# Antibody mutations against a Gracilimonas helix-turn-helix protein

The target is a helix-turn-helix domain-containing protein from Gracilimonas, possibly a single domain of it.

Target sequence: MKYDAELLEATSIVIRRLREEKGFSQEELAAQSGLSRSMIDRTERRERLPSLDVFLKLAPALETKASAIVSLIEKELEKKEGD

Starting antibody Fv: VH: QVQLQESGPGLVKPSETLSLTCTVSGGSISRSNQIYGWIRQPPGKGLEWIGSINFRGFTTYNPSLKSRVTISVDTSKNQFSLKMNSMTAADTAVYYCARTQYYSIYSSYGGGARAFAYWGQGTLVTVSS VL: QSALTQPPSVSGAPGQRVAISCTGSSADNGILGPIHWYQQLPRTAPKLLIYGGNKRPSGVPDRFSGSQSGTSASLVITGLQPEDEADYFCQSRDLYRLYYVFGTGTKVTVL

A model of the two together, with the target as the first chain:
């Protein structure tokens, strides 16, 4: 499945930023969210866009809501459009 | 019981650099995945967050102060530190170090929030000639 | 950018109810995390009073309660006691830039 390169990059930036702010390795975030480390790694490497259910699992582990993560992604996309 | 204690000079000359250290006891920075922050309060005024750091060294800073602030952590000494350049009289304040506590506030998906549950007693820093 | 505005002061007689508002001021970027409340007695460090909008840490009396809707929150003190005379600060985090913001502070006076 292929996704817009800007959306993949924005999602990667947001997830990595939130993970690092919480002090999690990819393995620790995987354990905390009930996801595979491969899913997180591929998200951060811009290889896969998380589905809605993946966002719903990530959000509590990152101490936020899925709607907030999506809003952060939208703001990241606005920066790229302003280029 | 986790305790935090600020240390450093109480008097700084204008244009010089403030250097403060927070020593954490009763708990390990490297084994506690929490946020460690510096917050200041000018006399008779409100609280201002300066910046924060986690045990892996990830920092965030108040945008209004970022150009002259550096926060660092030394997990082997169980300390984190504040360095603030170009001090002026407006920087006279009580400086607090603080640590978050994680609290669960979500149901079956987990989740939570970090709030600053542990504070040092504060140290007054006066900027004067 | 993100700011939390509180009334400068509120007052009440012992036994009364007082409420302190905390209003998030965010133009287009109203992504604030949960709001926490701190009590600061004179010449002391702040003490966590309410976390996550409405939760009390162990040891905080149930006459302190909080609520949050969006970027606005309220701290309510019922059965006001003389020892409740203090400064109260709300606090949140800008989730986009990951910085913390404290409210402007409210002095509670017990008459």
């Amino acid at each position: 499945m292929k996704y817009d390169a800007e959306l993949l990059e924005a999602t990667s930036i947001v997830i990595r930023r939130l993970r690092e702010e919480k002090g999690f390795s990819q393995e620790e975030l995987a354990a905390q969210s009930g996801l595979s480390r491969s899913m997180i790694d591929r998200t951060e490497r811009r290889e896969r866009l998380p589905s809605l259910d993946v966002f719903l699992k990530l959000a509590p582990a990152l101490e936020t809501k899925a709607s907030a993560i999506v809003s952060l992604i939208e703001k990241e996309l606005e920066k790229k459009e302003g280029d | 019981q986790v305790q935090l204690q600020e240390s450093g000079p109480g008097l700084v000359k204008p244009s010089e650099t403030l250097s403060l250290t927070c020593t954490v006891s009763g708990g390990s920075i490297s084994r506690s995945n929490q946020i460690y922050g510096w917050i200041r309060q000018p006399p008779g005024k409100g609280l201002e967050w300066i910046g924060s750091i986690n045990f892996r060294g990830f920092t965030t800073y108040n945008p209004s102060l970022k150009s002259r602030v550096t926060i660092s952590v030394d997990t082997s000494k169980n300390q984190f530190s504040l360095k603030m350049n170009s001090m002026t009289a407006a920087d006279t304040a009580v400086y607090y170090c603080a640590r978050t506590q994680y609290y669960s506030i979500y149901s079956s998906y987990g989740g939570g929030a970090r709030a600053f549950a542990y504070w040092g007693q504060g140290t007054l820093v006066t900027v004067s000639s | 950018q993100s700011a939390l505005t509180q009334p400068p002061s509120v007052s009440g007689a012992p036994g009364q109810r007082v409420a302190i508002s905390c209003t998030g001021s965010s133009a287009d970027n109203g992504i604030l995390g949960p709001i926490h409340w701190y009590q600061q007695l004179p010449r002391t460090a702040p003490k966590l009073l309410i976390y996550g909008g409405n939760k009390r840490p162990s040891g905080v009396p149930d006459r302190f309660s909080g609520s949050q809707s969006g970027t606005s929150a309220s701290l309510v003190i019922t059965g006001l006691q003389p020892e409740d005379e203090a400064d109260y600060f709300c606090q949140s985090r800008d989730l986009y830039r990951l910085y913390y913001v404290f409210g402007t502070g409210t002095k509670v006076t017990v008459l």

All structures and outcomes are computed, not measured, with binding effects inferred from how well the modelled interfaces rate. Numbering is sequential along each chain. Antibody residues are marked VH or VL, and unmarked residues belong to the target.

The starting design sits over a helix end and the following loop. VH Phe58 rests on Glu20 and Glu21, while VH Asn54 hydrogen-bonds to their backbone and VH Asn33 to that of Lys22. Salt bridges join VH Arg56 to Glu28, VH Arg114 to Glu63, and VL Arg93 to Glu21. VL Leu98 lies against Arg17, Leu18 and Glu21, and VL Tyr96 against Leu72 and Lys75.

Each design is compared with its parent, the best design so far.

## The VH loops

What do VH p.Asn33Arg, p.Tyr109Gly and p.Gly110Tyr do together?

Prediction: Modelled affinity is about unchanged, so the parent stays. In CDR-H1, VH Arg33 trades the Lys22 backbone bond for one to Gly23 and pairs with Glu28. In CDR-H3, VH Tyr110 reaches Thr64 and Lys65. Additional contacts need not bring an advantage.

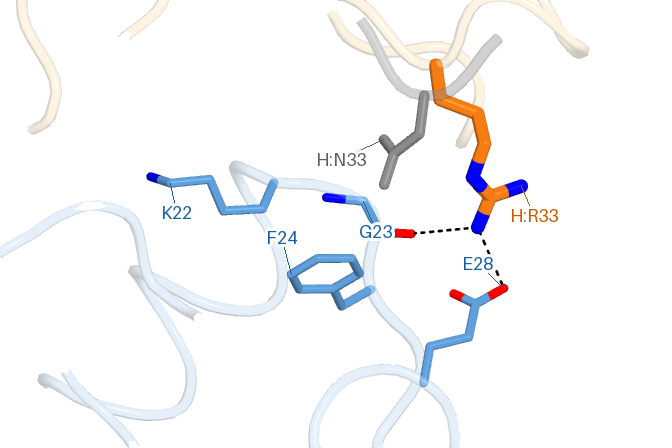
VH p.Asn33Arg near Lys22, Gly23 and Glu28, with the old side chain gray, the new one orange and target residues blue. Only one of the repeated predictions is pictured each time, with dashes for its possible hydrogen bonds; a bond that most other predictions lack is treated as absent in the text.

How does a design with VH p.Phe58Ile, VH p.Tyr106Phe and VL p.Gly30Ser fare?

Prediction: It falls far behind in the prediction, with no reliable binding pose. Only VH Phe58, in CDR-H2, has steady contacts to lose, so its ring may matter.

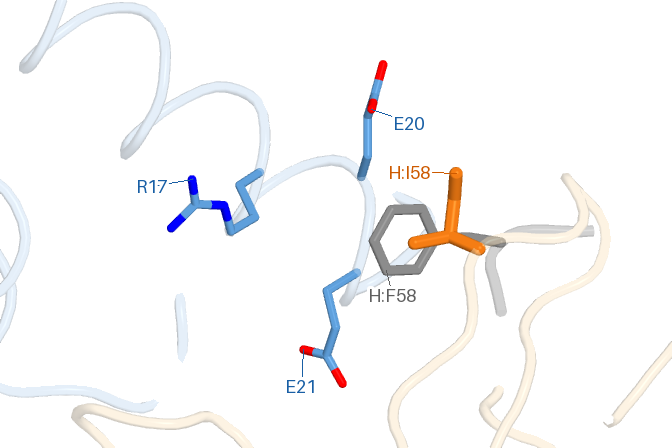
VH p.Phe58Ile near Arg17, Glu20 and Glu21.

What about VH p.Phe58Leu, p.Tyr109Leu and p.Gly111Ala?

Prediction: This is a large predicted loss, and the docking is again uncertain. VH Tyr109 and VH Gly111 only graze Pro60 in the parent, which suggests that hydrophobicity alone cannot replace VH Phe58.

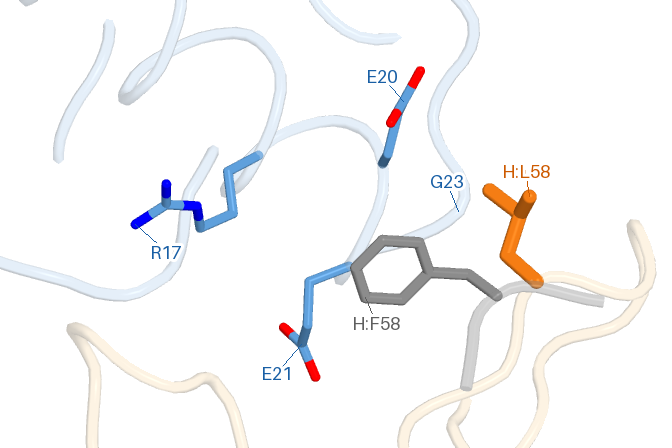
VH p.Phe58Leu near Glu20 and Glu21.

## CDR-L3 and the target helices

What follows from VH p.Phe55His, VH p.Tyr109Gly and VL p.Arg93Phe?

Prediction: Predicted affinity increases greatly, and this design becomes the parent. VL Phe93 lies against Glu21, giving up a salt bridge but removing a positive charge near Lys22, which may relieve repulsion. VH His55 settles onto Gly23, VH Gly109 has no steady contact, and VL Ile31 and VL Leu95 now meet Leu72. No single mutation can be credited.

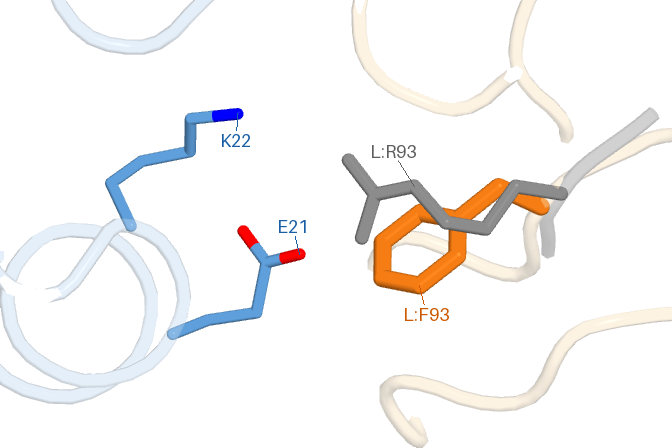
VL p.Arg93Phe near Glu21 and Lys22.

What is the effect of VH p.Phe58Tyr, VH p.Tyr102Gly and VL p.Tyr100Trp?

Prediction: The predicted effect is strongly negative. VH Tyr58 still covers Glu20 and Glu21, and VL Trp100 only brushes Glu21, as its predecessor does. The clearest difference is that VH Gly102 has no ring to lay against Glu63.

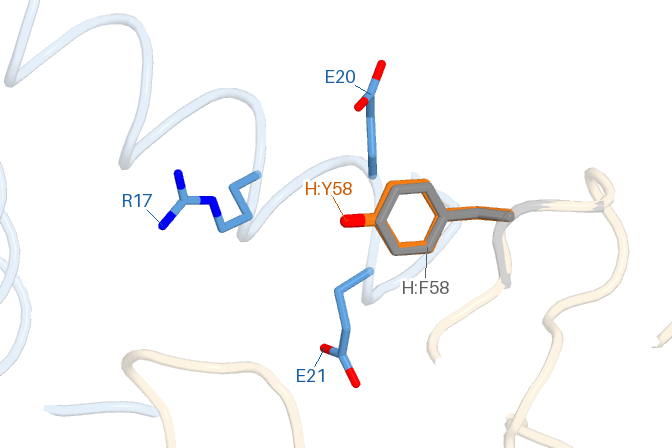
VH p.Phe58Tyr near Glu20 and Glu21.

How do VH p.Arg114Leu, VL p.Leu95Val and VL p.Leu98Pro compare with the parent?

Prediction: They are expected to reduce affinity sharply, and no dependable pose emerges. In this parent, VH Arg114 of CDR-H3 pairs with Glu21 and bonds to the backbone of Leu62 and Glu63, which a leucine side chain cannot do. Valine is shorter, and proline may distort CDR-L3.

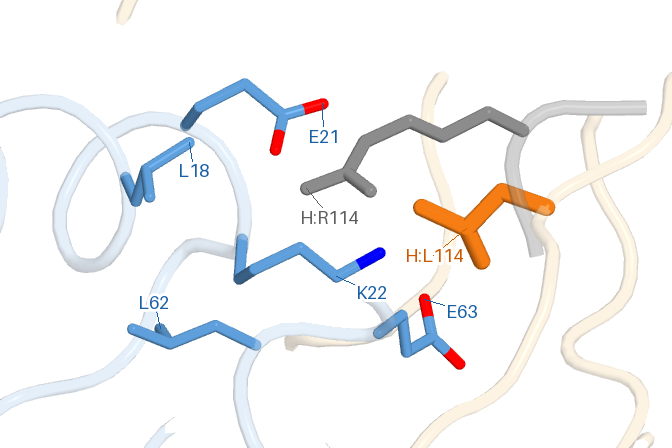
VH p.Arg114Leu, overlaid on the parent's pose, near Glu21, Leu62 and Glu63.

What happens with VH p.Asn54Asp, VL p.Leu95Ile and VL p.Leu98Arg?

Prediction: Predicted affinity decreases steeply, and the placement is uncertain. Aspartate cannot donate asparagine's hydrogen bonds to the Glu20 and Glu21 backbone. VL Arg98 might also be repelled by Arg17.

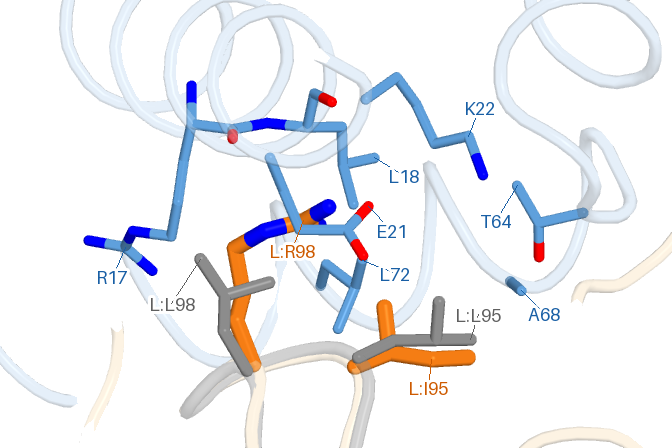
VL p.Leu98Arg and p.Leu95Ile, overlaid on the parent's pose, near Arg17, Glu21 and Leu72.

Where do VH p.Ile35Lys, VH p.Tyr102Asn and VL p.Leu98Tyr leave the design?

Prediction: It comes out far behind in the prediction. VH Lys35 gains a salt bridge to Glu21, and VL Tyr98 keeps leucine's partners. However, VH Asn102 leaves Glu63, which VH Tyr103 picks up, and VL Leu95 loses Thr64. The new charge pair may not repay this rearrangement.

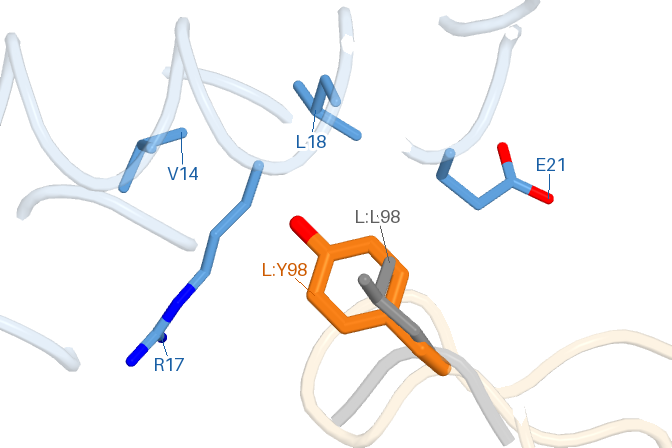
VL p.Leu98Tyr near Arg17, Leu18 and Glu21.

What do VH p.Ala113Val, VL p.Gly30Gln and VL p.Leu95Phe bring?

Prediction: They bring a predicted gain, and this design becomes the parent. VL Phe95 keeps Thr64 and Leu72 and also reaches Leu18 and Glu63, plausibly filling a partly hydrophobic patch. The other mutated positions make less contact than before, so the ring is the likeliest contributor, though it is not tested alone.

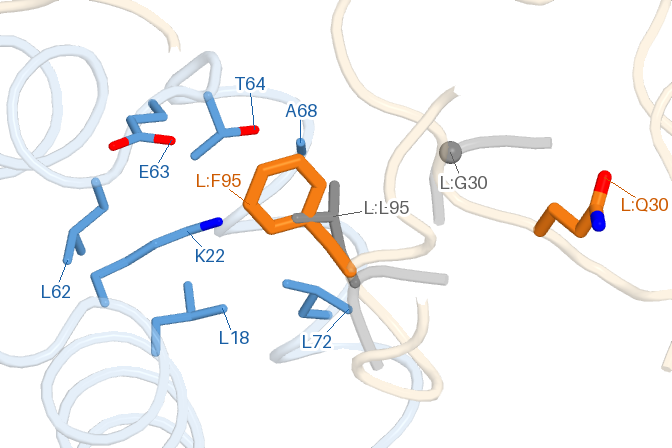
VL p.Leu95Phe and p.Gly30Gln near Leu18, Glu63, Thr64 and Leu72.

## Around Glu21 and Lys22

How does the parent respond to VH p.Phe58Ser, VH p.Arg114Ser and VL p.Leu98Ile?

Prediction: A large predicted loss results. VH Ser58 scarcely reaches Glu20. VH Ser114 hydrogen-bonds to Glu63 but lacks the salt bridge and Lys22 backbone bond that arginine makes in this parent. VL Ile98 keeps leucine's contacts, pointing to the short serines as the likelier cause.

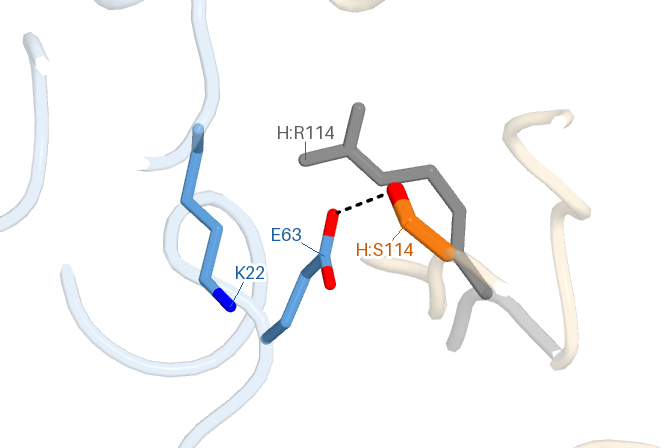
VH p.Arg114Ser near Lys22 and Glu63.

What is expected of VH p.Asn33Phe, VH p.Phe58Tyr and VL p.Leu98Ser?

Prediction: The combination is expected to reduce affinity greatly. VH Phe33 meets Phe24 but forfeits the Lys22 backbone bond. VL Ser98 swaps packing for a hydrogen bond to Glu21, while VL Phe93 and VL Tyr100 lose their hold on that residue. VH Tyr58 keeps its partners, so the damage may lie elsewhere.

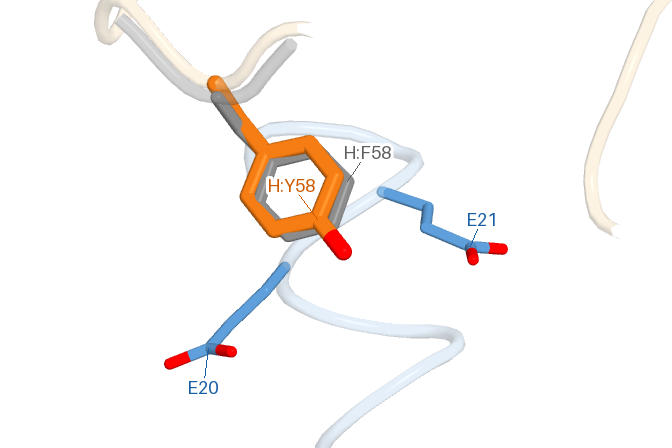
VH p.Phe58Tyr near Glu20 and Glu21.

What results from VH p.Arg114Lys, VL p.Tyr96Arg and VL p.Tyr100Ser?

Prediction: The predicted effect is strongly negative, with no trustworthy pose. VL Arg96 would replace a ring beside Lys75 with a like charge, and VL Ser100 may be too short to reach Glu21.

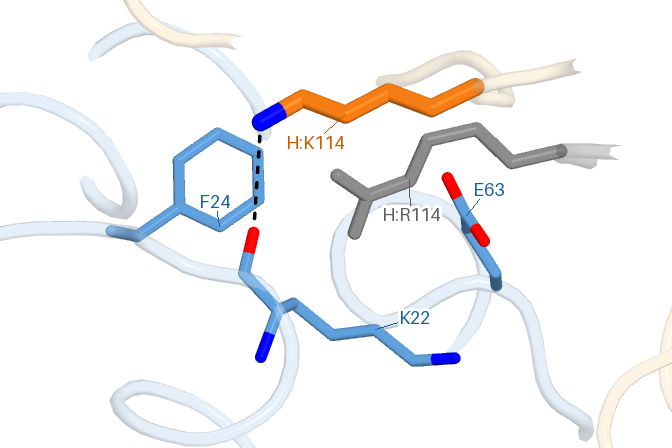
VH p.Arg114Lys near Lys22 and Glu63.

How do VH p.Phe58Arg, VH p.Arg114Lys and VL p.Tyr96Asp perform?

Prediction: Predicted affinity decreases sharply. VH Arg58 forms salt bridges with Glu20 and Glu21, VL Asp96 pairs with Lys75, and VH Lys114 retains Glu63. Yet packing on Glu21 and Leu72 thins, and VH Asn54 loses its Glu21 backbone bond. Exposed charge pairs, which compete with water, seem poor substitutes for these rings.

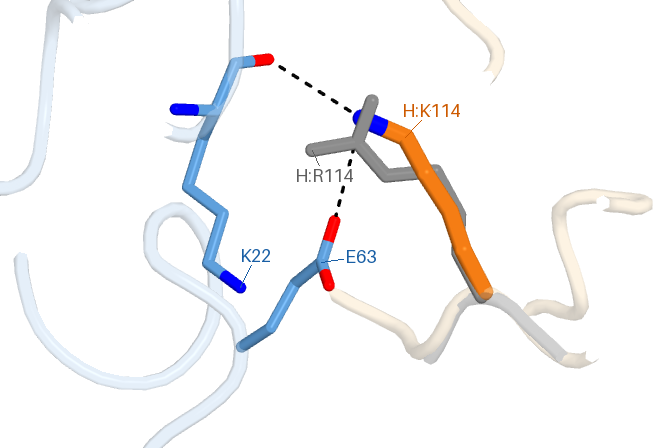
VH p.Arg114Lys near Lys22 and Glu63.

What about VH p.Phe58Tyr, p.Thr60Arg and p.Tyr102Ser?

Prediction: The design lands far behind in the prediction. VH Tyr58 now covers only Glu20, VH Arg60 finds no steady partner, and VH Ser102 lacks the parent tyrosine's hydrogen bond to Gln32. VH Asn33 and VH Arg114 both release the Lys22 backbone, suggesting a shifted grip.

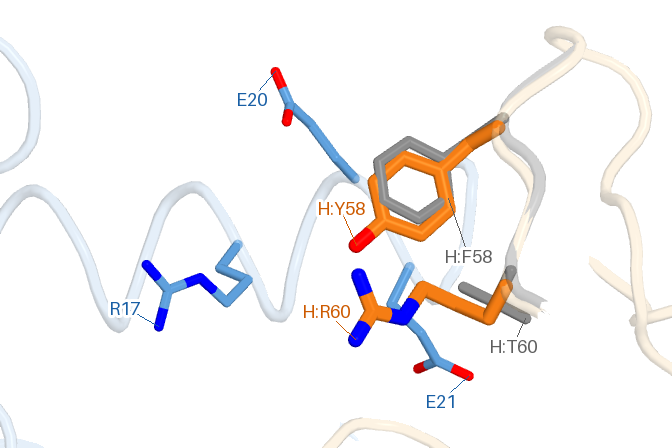
VH p.Phe58Tyr and p.Thr60Arg near Glu20 and Glu21.

What do VH p.Asn33Tyr, p.Gly110Phe and p.Arg114Glu produce?

Prediction: They produce a large predicted loss and no convincing pose. VH Glu114 would face Glu63 with a like charge, and VH Tyr33 probably cannot reproduce asparagine's backbone bond.

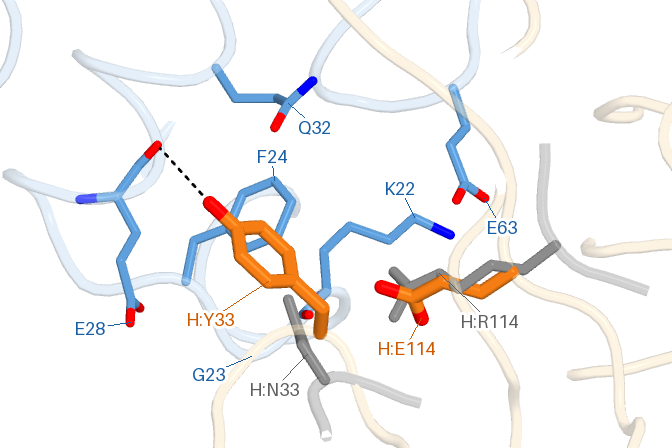
VH p.Arg114Glu and p.Asn33Tyr near Lys22, Gly23 and Glu63.

## The Glu63 patch

What comes of VH p.Val113Ser, VL p.Gln30Gly and VL p.Pro34Lys?

Prediction: Predicted affinity decreases greatly. VH Ser113 hydrogen-bonds to Lys22 and Glu63, which valine's side chain cannot, but VH Asn33 and VH Arg114 lose the Lys22 backbone. VL Lys34 has no steady contact, and removing proline may loosen CDR-L1.

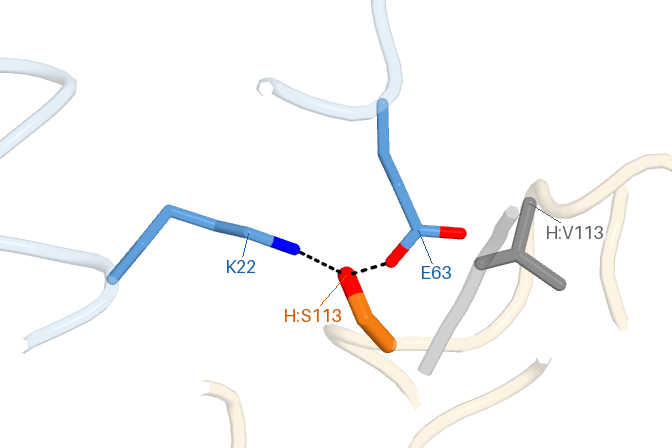
VH p.Val113Ser near Lys22 and Glu63.

How do VH p.His55Asn, VH p.Val113Ser and VL p.Phe95Leu fare?

Prediction: The predicted effect is negative, so the parent stays. VL Leu95 gives up Leu18 and Glu63, consistent with a preference for the larger ring, and VH Asn55 only skims Gly23. VH Ser113 again bonds to Lys22 and Glu63 while the neighbouring bonds to Lys22 rearrange.

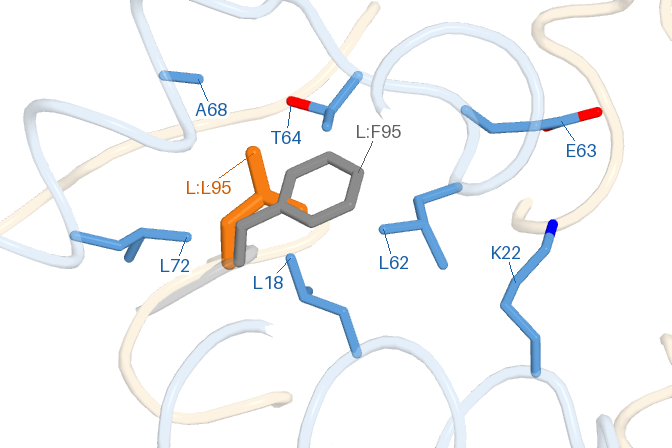
VL p.Phe95Leu near Leu18, Glu63, Thr64 and Leu72.

## The whole interface

The best design carries VH p.Phe55His, p.Tyr109Gly and p.Ala113Val with VL p.Gly30Gln, p.Arg93Phe and p.Leu95Phe. It comes out far ahead of the start in the prediction, with a moderately confident modelled interface.

Final sequence: VH: QVQLQESGPGLVKPSETLSLTCTVSGGSISRSNQIYGWIRQPPGKGLEWIGSINHRGFTTYNPSLKSRVTISVDTSKNQFSLKMNSMTAADTAVYYCARTQYYSIYSSGGGGVRAFAYWGQGTLVTVSS VL: QSALTQPPSVSGAPGQRVAISCTGSSADNQILGPIHWYQQLPRTAPKLLIYGGNKRPSGVPDRFSGSQSGTSASLVITGLQPEDEADYFCQSFDFYRLYYVFGTGTKVTVL

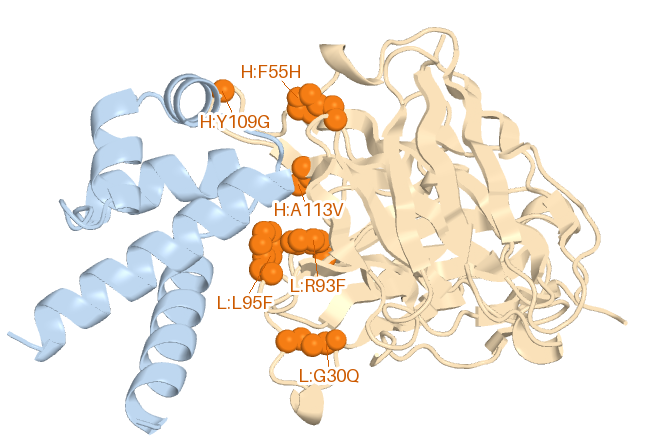
The final complex, with the target pale blue, the antibody pale orange and side chains that differ from the start as orange spheres.

Because mutations always come in groups, preferences at single positions are inferences. The predictions favor aromatic packing: VH Phe58 and VL Phe93 around Glu20 and Glu21, VL Phe95 between Leu18 and Leu72, and VL Tyr96 on Leu72 and Lys75. VL Leu98 and VL Ile31 add aliphatic contact, and VH His55 covers Gly23.

They also favor keeping polar anchors. VH Asn33 and VH Asn54 bond to the backbone from Glu20 to Lys22, VH Arg56 and VH Arg114 pair with Glu28 and Glu63, and VH Tyr102 and VL Tyr100 bond to Gln32 and Glu21.

The predictions discourage replacing VH Phe58, VH Arg114 or VL Leu98, shrinking VH Tyr102, and trading established packing or backbone bonds for new salt bridges or serine hydrogen bonds.